The target is a PaaI family thioesterase from an Acidimicrobiales bacterium, possibly just one domain of it. The site of interest combines helices and loops in two stretches of the chain with small pieces of strand. The binder is an antibody Fv. All structures and binding effects described here are computed predictions, and none has been measured.

Target sequence: MGSVDVGGLCHHQGRLGRRNRPVPRPNPGRHRSEADMTESKITVDEVNEYLAGVGEFTRSGRVAVEEINGTEITVRWKYDESMLRPGGYIAGPTLFTVADLCGWLMVFVSEGITPMAVTWDLHITFLRPAIGGDVIGIGRQVKRGKKLFYGDVTMHIDGDPDRPVAHATVTYVLP

Starting design: VH: QVQLVQSGAEVKKPGASVKVSCKASGYIFGTIGMVWVRQAPGQGLEWMGDLSLIFGEAFYSENFKGRVTMTRDTSTSTVYMELSSLRSEDTAVYYCARPLGFAGELAHWGQGTLVTVSS VL: DIQMTQSPSSLSASVGDRVTITCQASQDIKNSLSWYQQKPGKAPKLLIYYANILEDGVPSRFSGSGSGQDYTLTISSLQPEDFATYYCLQYYRTPWTFGQGTKLEIK

A model of the two together, with the target as the first chain:
Amino acid sequence: MGSVDVGGLCHHQGRLGRRNRPVPRPNPGRHRSEADMTESKITVDEVNEYLAGVGEFTRSGRVAVEEINGTEITVRWKYDESMLRPGGYIAGPTLFTVADLCGWLMVFVSEGITPMAVTWDLHITFLRPAIGGDVIGIGRQVKRGKKLFYGDVTMHIDGDPDRPVAHATVTYVLP
Amino acid sequence: QVQLVQSGAEVKKPGASVKVSCKASGYIFGTIGMVWVRQAPGQGLEWMGDLSLIFGEAFYSENFKGRVTMTRDTSTSTVYMELSSLRSEDTAVYYCARPLGFAGELAHWGQGTLVTVSS
Amino acid sequence: DIQMTQSPSSLSASVGDRVTITCQASQDIKNSLSWYQQKPGKAPKLLIYYANILEDGVPSRFSGSGSGQDYTLTISSLQPEDFATYYCLQYYRTPWTFGQGTKLEIK
């Protein structure tokens, strides 16, 4: 995790947003690439076992990996009313944390358990109100370099995968 | 820069309670939560438990068996540790600390709060 | 629960000496181990995390090594400011457990 010196609960600009990233275009009908056929360095059970012991909120069973498919990971954040801000929407800082954790776990798919990977940059765009339900983060590797890992995370409310509530780009420094 | 500022020293009698505050200035992303650690005079460090800042859930060391409560006030970016039924052996410096990212290594520490329990 | 056994409990050394401090875990902790320096009246200061990664601002004379159950902190050439108490912490599984500490004193 990179250090952030900004006030507030969301980071959209500043250091994390120094370069504006265009909203990714939908790619309807796209078939899986050969990269999607690459075997993960870690299984769903191995990641969830690691998470069960690390950090209070991940140990509580509110965050779980559901699927790893090639270089793609699906992570579930169980809904709780503590996620809401006044007005009944899931708070932006919660969605930011979902994106960051999902990105961090994508590094595990590529590298094996690598908890010391540090967030270098994260840019999030809020697309729709996030209204009551489990948050599903779908993380995809875009580029793995020697020192940098770059990917994106699409977030939707469970049962509504065609209506994303947020999208983020993430960059991690590899050890 | 992240700073953790704790409430001032306390003197208590056995059987009383103490509530120590820890206010975070600045925001830390990837936060697992706030960890509480204590250190009796001349002794080592002892993990007391931790509090999830997102869920408000706490996990406590068995050594404190129902005497400790950790809470948060998200509107003021403050967490609290309350220790009840104080004994003389609870005399210690109490620290709040925050992990670096999701992994749990304690990069940021409060200045410590001395709690003295004497009859 | 994971027990951390730290050795030695105290050590006398001179400026310029090479010093090693060890921590042994009761099970594999997957390099989820950190080292802290604490001076009297001060909060602990993170030196090393993930067994061997030096925290920003920590002098390069400090290094960490080890894996599995056995971990070592090395100070390659002691300086006067290094006389302090040192702790390891495993953060692989709760309850998190500290080693009992090593007091490093001037000879």
């Amino acid at each position: 995790m990179g250090s952030v010196d900004v006030g507030g609960l969301c980071h959209h600009q500043g250091r994390l947003g120094r370069r504006n990233r265009p909203v990714p275009r939908p790619n309807p009908g796209r078939h899986r690439s050969e990269a999607d056929m690459t075997e993960s360095k870690i299984t769903v059970d191995e990641v969830n076992e690691y998470l069960a012991g690390v950090g209070e909120f991940t140990r509580s069973g509110r965050v779980a990996v559901e699927e790893i498919n090639g270089t793609e990971i699906t992570v579930r954040w169980k809904y709780d009313e503590s996620m809401l801000r006044p007005g009944g929407y899931i708070a932006g800082p919660t969605l930011f944390t979902v994106a960051d954790l999902c990105g961090w776990l994508m590094v595990f798919v590529s590298e094996g358990i690598t908890p010391m990977a540090v967030t270098w940059d994260l840019h999030i765009t809020f697309l729709r109100p996030a209204i009551g339900g489990d948050v599903i983060g779908i993380g995809r590797q875009v580029k793995r370099g020697k020192k940098l890992f770059y990917g994106d995370v699409t977030m939707h409310i469970d049962g509504d995968p065609d209506r994303p509530v947020a999208h983020a780009t993430v960059t991690y420094v590899l050890p | 820069q992240v700073q953790l500022v704790q409430s001032g020293a306390e003197v208590k009698k056995p059987g009383a309670s103490v509530k120590v505050s820890c206010k975070a200035s600045g925001y830390i992303f990837g936060t697992i939560g706030m960890v509480w650690v204590r250190q009796a005079p001349g002794q080592g460090l002892e993990w007391m438990g931790d509090l999830s800042l997102i869920f408000g859930e706490a996990f406590y060391s068995e050594n404190f068996k129902g005497r400790v409560t950790m809470t948060r006030d998200t509107s003021t970016s403050t967490v609290y540790m309350e220790l009840s039924s104080l004994r003389s052996e609870d005399t210690a410096v109490y620290y709040c600390a925050r992990p670096l990212g999701f992994a749990g290594e304690l990069a940021h520490w409060g200045q410590g709060t001395l709690v003295t329990v004497s009859s | 629960d994971i027990q951390m056994t730290q050795s030695p409990s105290s050590l006398s050394a001179s400026v310029g000496d090479r010093v090693t401090i060890t921590c042994q875990a009761s099970q594999d902790i997957k390099n989820s181990l950190s080292w802290y320096q604490q001076k009297p009246g001060k909060a602990p200061k993170l030196l090393i995390y993930y067994a061997n990664i030096l925290e920003d601002g920590v002098p390069s004379r400090f290094s960490g090594s080890g894996s599995g159950q056995d971990y070592t902190l090395t100070i390659s050439s002691l300086q006067p400011e290094d006389f302090a108490t040192y702790y390891c912490l495993q953060y692989y599984r709760t309850p998190w457990t500290f080693g009992q500490g090593t007091k490093l004193e001037i000879k």

Antibody residues carry H: (heavy) or L: (light) and are numbered sequentially along each chain; unprefixed residues belong to the target. Each trial alters the baseline, the best design so far. The first baseline has no reliably modelled placement on the target, so its residues have no assignable contacts.

Problem 1. What follows from H:F102→G + L:R93→H, in CDR-H3 and CDR-L3?

Solution. The variant is expected to be a weaker binder and is discarded. It loses an aromatic ring and a firm positive charge, but its placement is also uncertain, so contacts cannot explain the result.

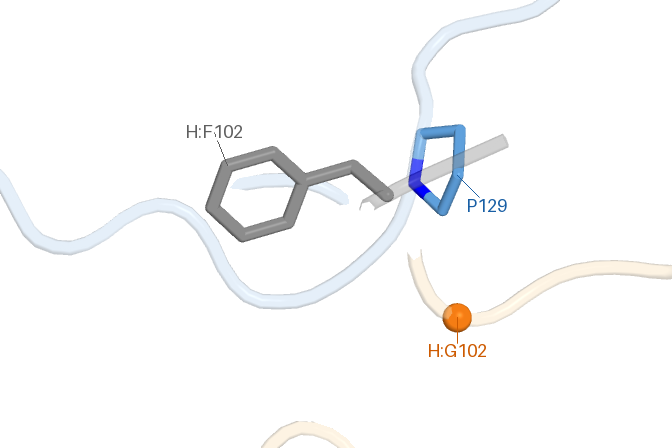
H:F102→G near target P129, with the old binder overlaid on the new pose; close-ups show old side chains gray, new ones orange and target residues blue. Here and below, any dashes link polar atoms that lie close in one sampled model; only those that persist from model to model count as bonds in the text.

Problem 2. How does H:F29→L + H:F55→H, in CDR-H1 and CDR-H2, fare?

Solution. The calculation disfavors it. Two phenylalanines give way to smaller side chains, and no dependable pose emerges.

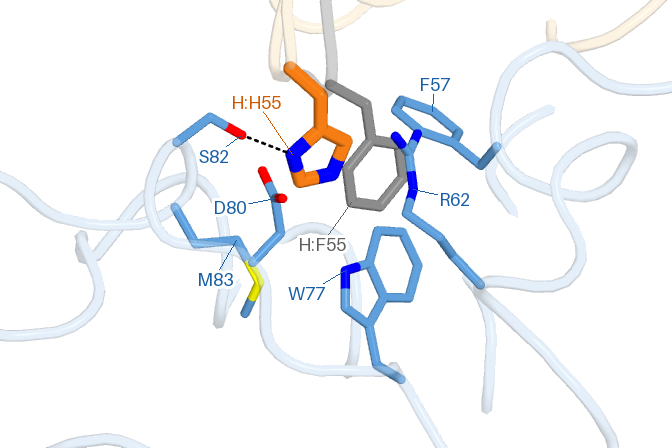
H:F55→H among target residues including F57, R62 and W77.

Problem 3. What about H:D50→H + H:F59→L in CDR-H2, together with L:Y92→H in CDR-L3?

Solution. This trio comes out behind in the prediction. An acid and two large rings are replaced at once, and the unresolved interface offers no explanation.

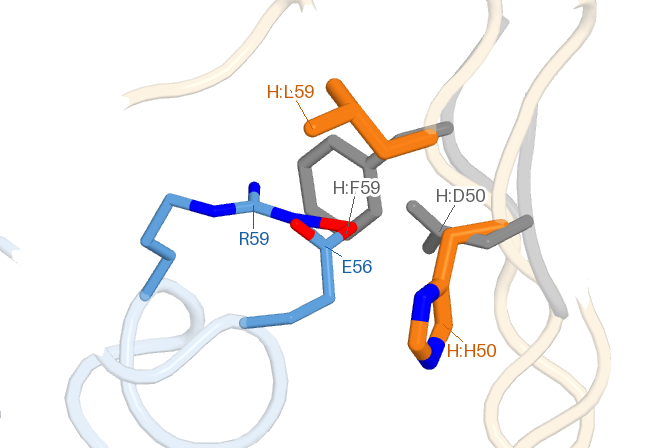
H:F59→L + H:D50→H near target E56 and R59, with the old binder overlaid on the new pose.

Problem 4. What does H:F55→H + H:F59→E + H:F102→L do to CDR-H2 and CDR-H3?

Solution. It is predicted to destabilize the complex. Removing three phenyl rings may cost useful hydrophobic surface, though no trustworthy pose confirms this.

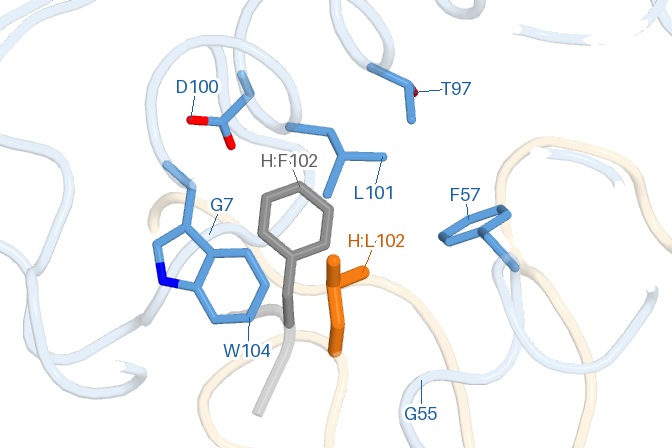
H:F102→L among target residues including F57, L101 and W104.

Problem 5. How does H:G30→T + L:R93→K, in CDR-H1 and CDR-L3, compare?

Solution. The design is predicted to bind more weakly. Threonine restricts the backbone more than glycine, and lysine keeps the charge with fewer hydrogen-bonding options. Without a settled pose, neither can be blamed.

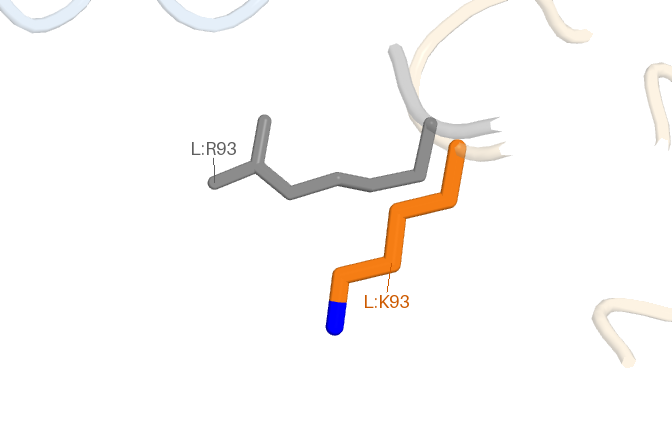
L:R93→K, with the old binder overlaid on the new pose and no target residue near enough to draw.

Problem 6. What happens with the CDR-L3 pair L:Y92→S + L:R93→T?

Solution. The pair is disfavored by the calculation. Small hydroxyl side chains shorten the loop's reach, but the interface remains undefined.

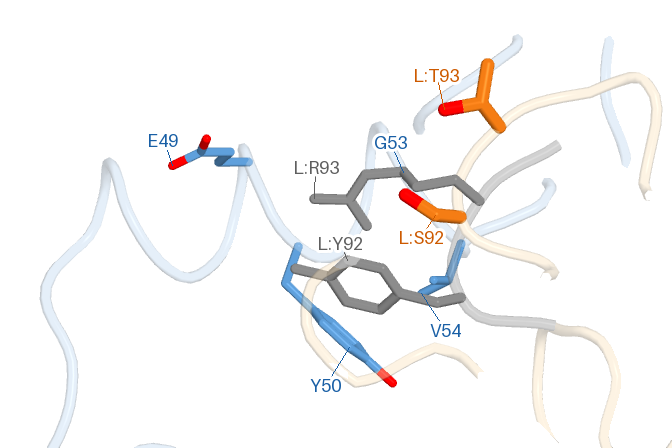
L:R93→T + L:Y92→S beside target E49, Y50, G53 and V54.

Problem 7. What comes of H:Y27→I in CDR-H1 with H:S52→T + H:E57→I in CDR-H2?

Solution. A weaker binder is expected. All three swaps introduce β-branching and one removes a negative charge, but there are no firm contacts to interpret.

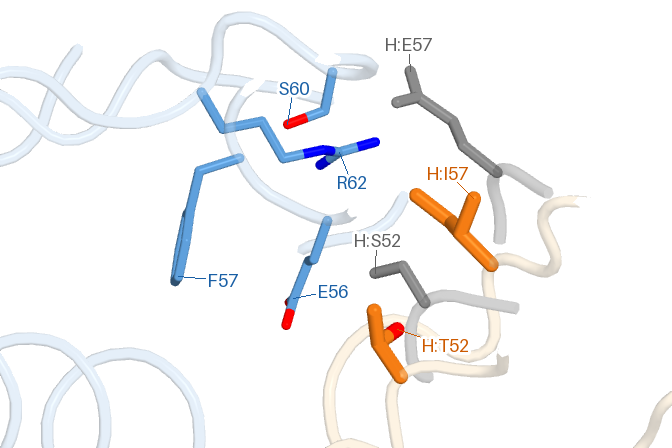
H:S52→T + H:E57→I near target E56, F57, S60 and R62.

Problem 8. Where does H:F29→Y + H:F55→L land?

Solution. It falls behind in the prediction, again without a credible pose. Keeping H:29 aromatic and H:55 hydrophobic is not enough to match the baseline.

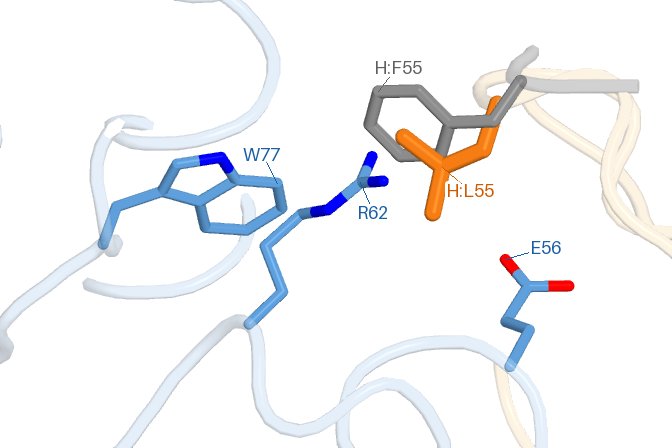
H:F55→L near target E56, R62 and W77, with the old binder overlaid on the new pose.

Problem 9. What is the effect of H:G30→Y + H:F55→Q?

Solution. These swaps are predicted to destabilize the complex, whose arrangement stays unclear. Histidine, leucine and glutamine at H:55 have now all appeared in losing designs. That hints at a preference for phenylalanine, though each came with other swaps.

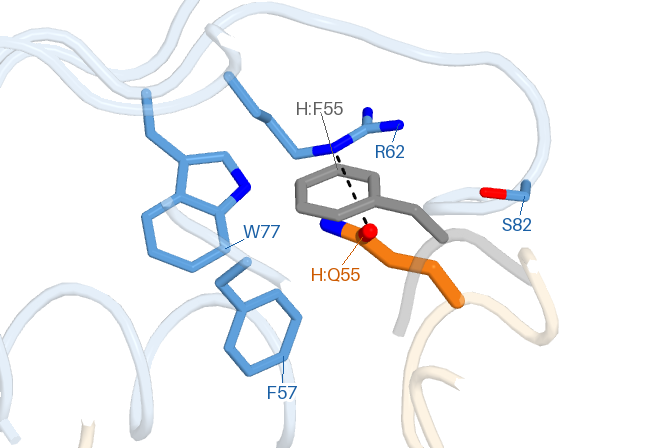
H:F55→Q beside target F57, R62, W77 and S82.

Problem 10. How does H:F59→L + H:F102→G perform?

Solution. The variant is predicted to bind more weakly and has no convincing placement. Every design lacking H:F102 has lost, so its ring may matter, although no trial isolates it.

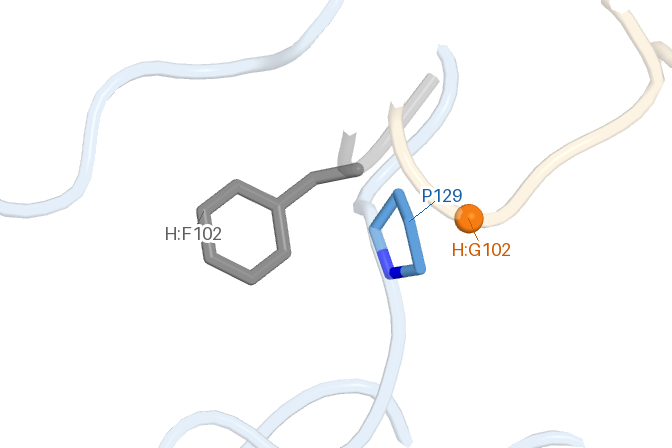
H:F102→G near target P129, with the old binder overlaid on the new pose.

Problem 11. What results from H:D50→H in CDR-H2 with L:T94→N + L:W96→Y in CDR-L3?

Solution. The design is expected to be a far stronger binder and becomes the baseline, now with a defined pose. H:H50 rests against G55 and hydrogen-bonds to E56. L:Y96 hydrogen-bonds to the G55 backbone, while L:N94 grazes G53, V54, G55 and T58.

Glycines leave this target loop's backbone accessible to polar side chains, and histidine plausibly suits the acidic E56 better than aspartate does. Yet H:D50→H also appeared in the losing trial 3, so the credit goes to the combination.

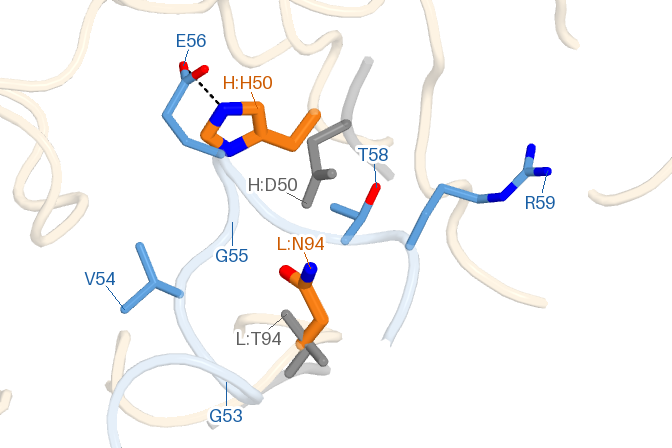
H:D50→H + L:T94→N along the target loop containing G53, V54, G55 and E56.

Problem 12. H:S52 lies against E56 and hydrogen-bonds to it, backbone included, while H:E105 in CDR-H3 has no lasting target contact. What does H:S52→T + H:E105→P do?

Solution. It is predicted to stabilize the complex, and both swaps join the baseline. H:T52 still touches E56 but loses the hydrogen bonds, and H:P105 meets M116. The pose shifts: H:F102 forms a backbone-to-backbone hydrogen bond with E56, H:A103 reaches V54, and H:F59 reaches R59. Meanwhile L:I53 leaves M116 and L:Y96 loses its bond to G55.

Nonpolar proline probably suits methionine better than glutamate does, and may stiffen CDR-H3. Threonine's share is unclear, since it also featured in the losing trial 7.

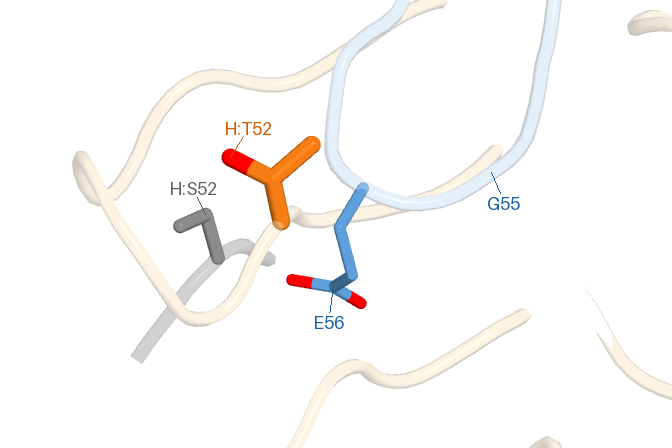
H:S52→T next to target G55 and E56.

Problem 13. In CDR-L2, L:Y50 touches P115, M116 and P175, while L:D56 makes no persistent contact. L:R93 touches G53 and hydrogen-bonds to the E49 backbone. How does L:Y50→H + L:D56→Y + L:R93→Y fare?

Solution. The calculation disfavors it, so the baseline stands. L:H50 keeps M116 and P175 but loses P115, and L:Y56 remains uninvolved. L:Y93 lies against target Y50 and G53 without the hydrogen bond. The smaller ring at L:50 likely covers the nonpolar patch less well, and arginine may be better at reaching backbone oxygens.

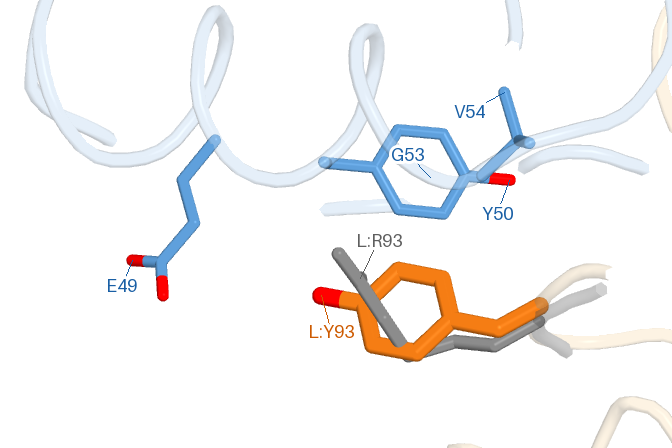
L:R93→Y beside target E49, Y50, G53 and V54.

Problem 14. H:F59 rests against T58 and R59, and L:Y92 against target Y50. What follows from H:F59→L + L:Y92→H?

Solution. The design is predicted to bind more tightly, and both swaps are kept. H:L59 retains only T58, and L:H92 just brushes V54. As the pose shifts, H:E57 meets R59 in a salt bridge and L:R93 settles against target Y50.

The smaller side chains may give their neighbors room for better contacts. Both swaps were in the losing trial 3, so their value seems to depend on the surrounding design.

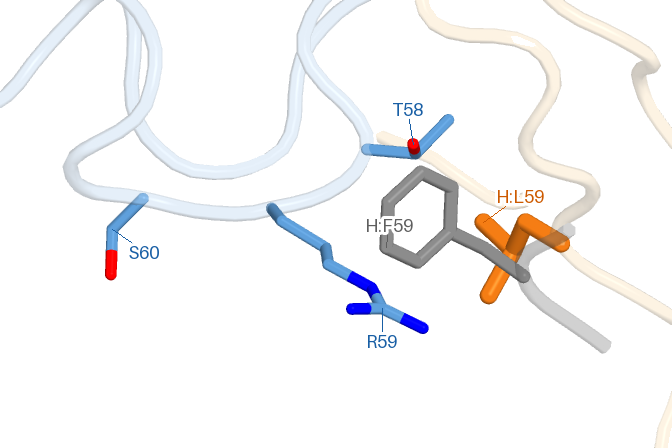
H:F59→L near target T58, R59 and S60.

The best design overall is that of trial 14, far ahead of the start in the prediction and with a confidently modelled interface. It carries H:D50→H + H:S52→T + H:F59→L + H:E105→P + L:Y92→H + L:T94→N + L:W96→Y.

Final design: VH: QVQLVQSGAEVKKPGASVKVSCKASGYIFGTIGMVWVRQAPGQGLEWMGHLTLIFGEALYSENFKGRVTMTRDTSTSTVYMELSSLRSEDTAVYYCARPLGFAGPLAHWGQGTLVTVSS VL: DIQMTQSPSSLSASVGDRVTITCQASQDIKNSLSWYQQKPGKAPKLLIYYANILEDGVPSRFSGSGSGQDYTLTISSLQPEDFATYYCLQYHRNPYTFGQGTKLEIK

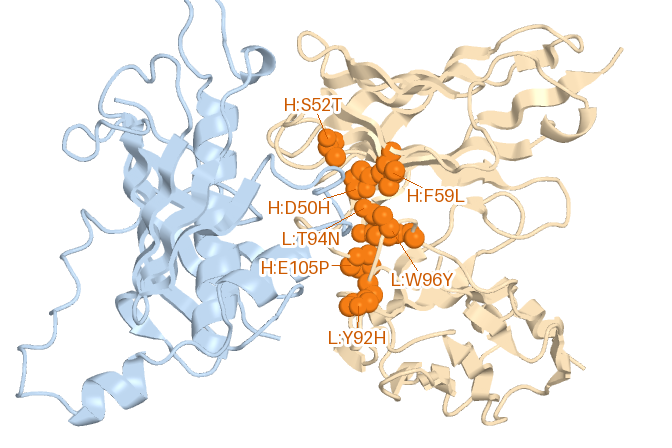
The whole final complex, with the target pale blue, the binder pale orange and side chains that differ from the start as orange spheres.

Along the target's G53–E56 loop, the predictions favor polar partners: histidine at H:50 for E56, asparagine at L:94 for the G53 and G55 backbone, and backbone hydrogen bonds from H:G33 and H:F102 to E56. Nearby, glutamate at H:57 pairs with R59 and R62, beside a compact leucine at H:59. Arginine at L:93 bonds to the backbone of E49 and Y50.

Elsewhere they favor nonpolar and aromatic side chains. H:F102 fits against F57, T97, D100, L101 and W104, H:F55 against R62, V63 and W77, and H:I54 against W77, T94 and T97. H:P105, L:Y49, L:Y50 and L:Y91 surround M116.

The predictions argue against an acid at H:50 or H:105, and against replacing H:F55, H:F102, L:Y50 or L:R93. Every swap was tried in company, so these preferences are inferred from combinations.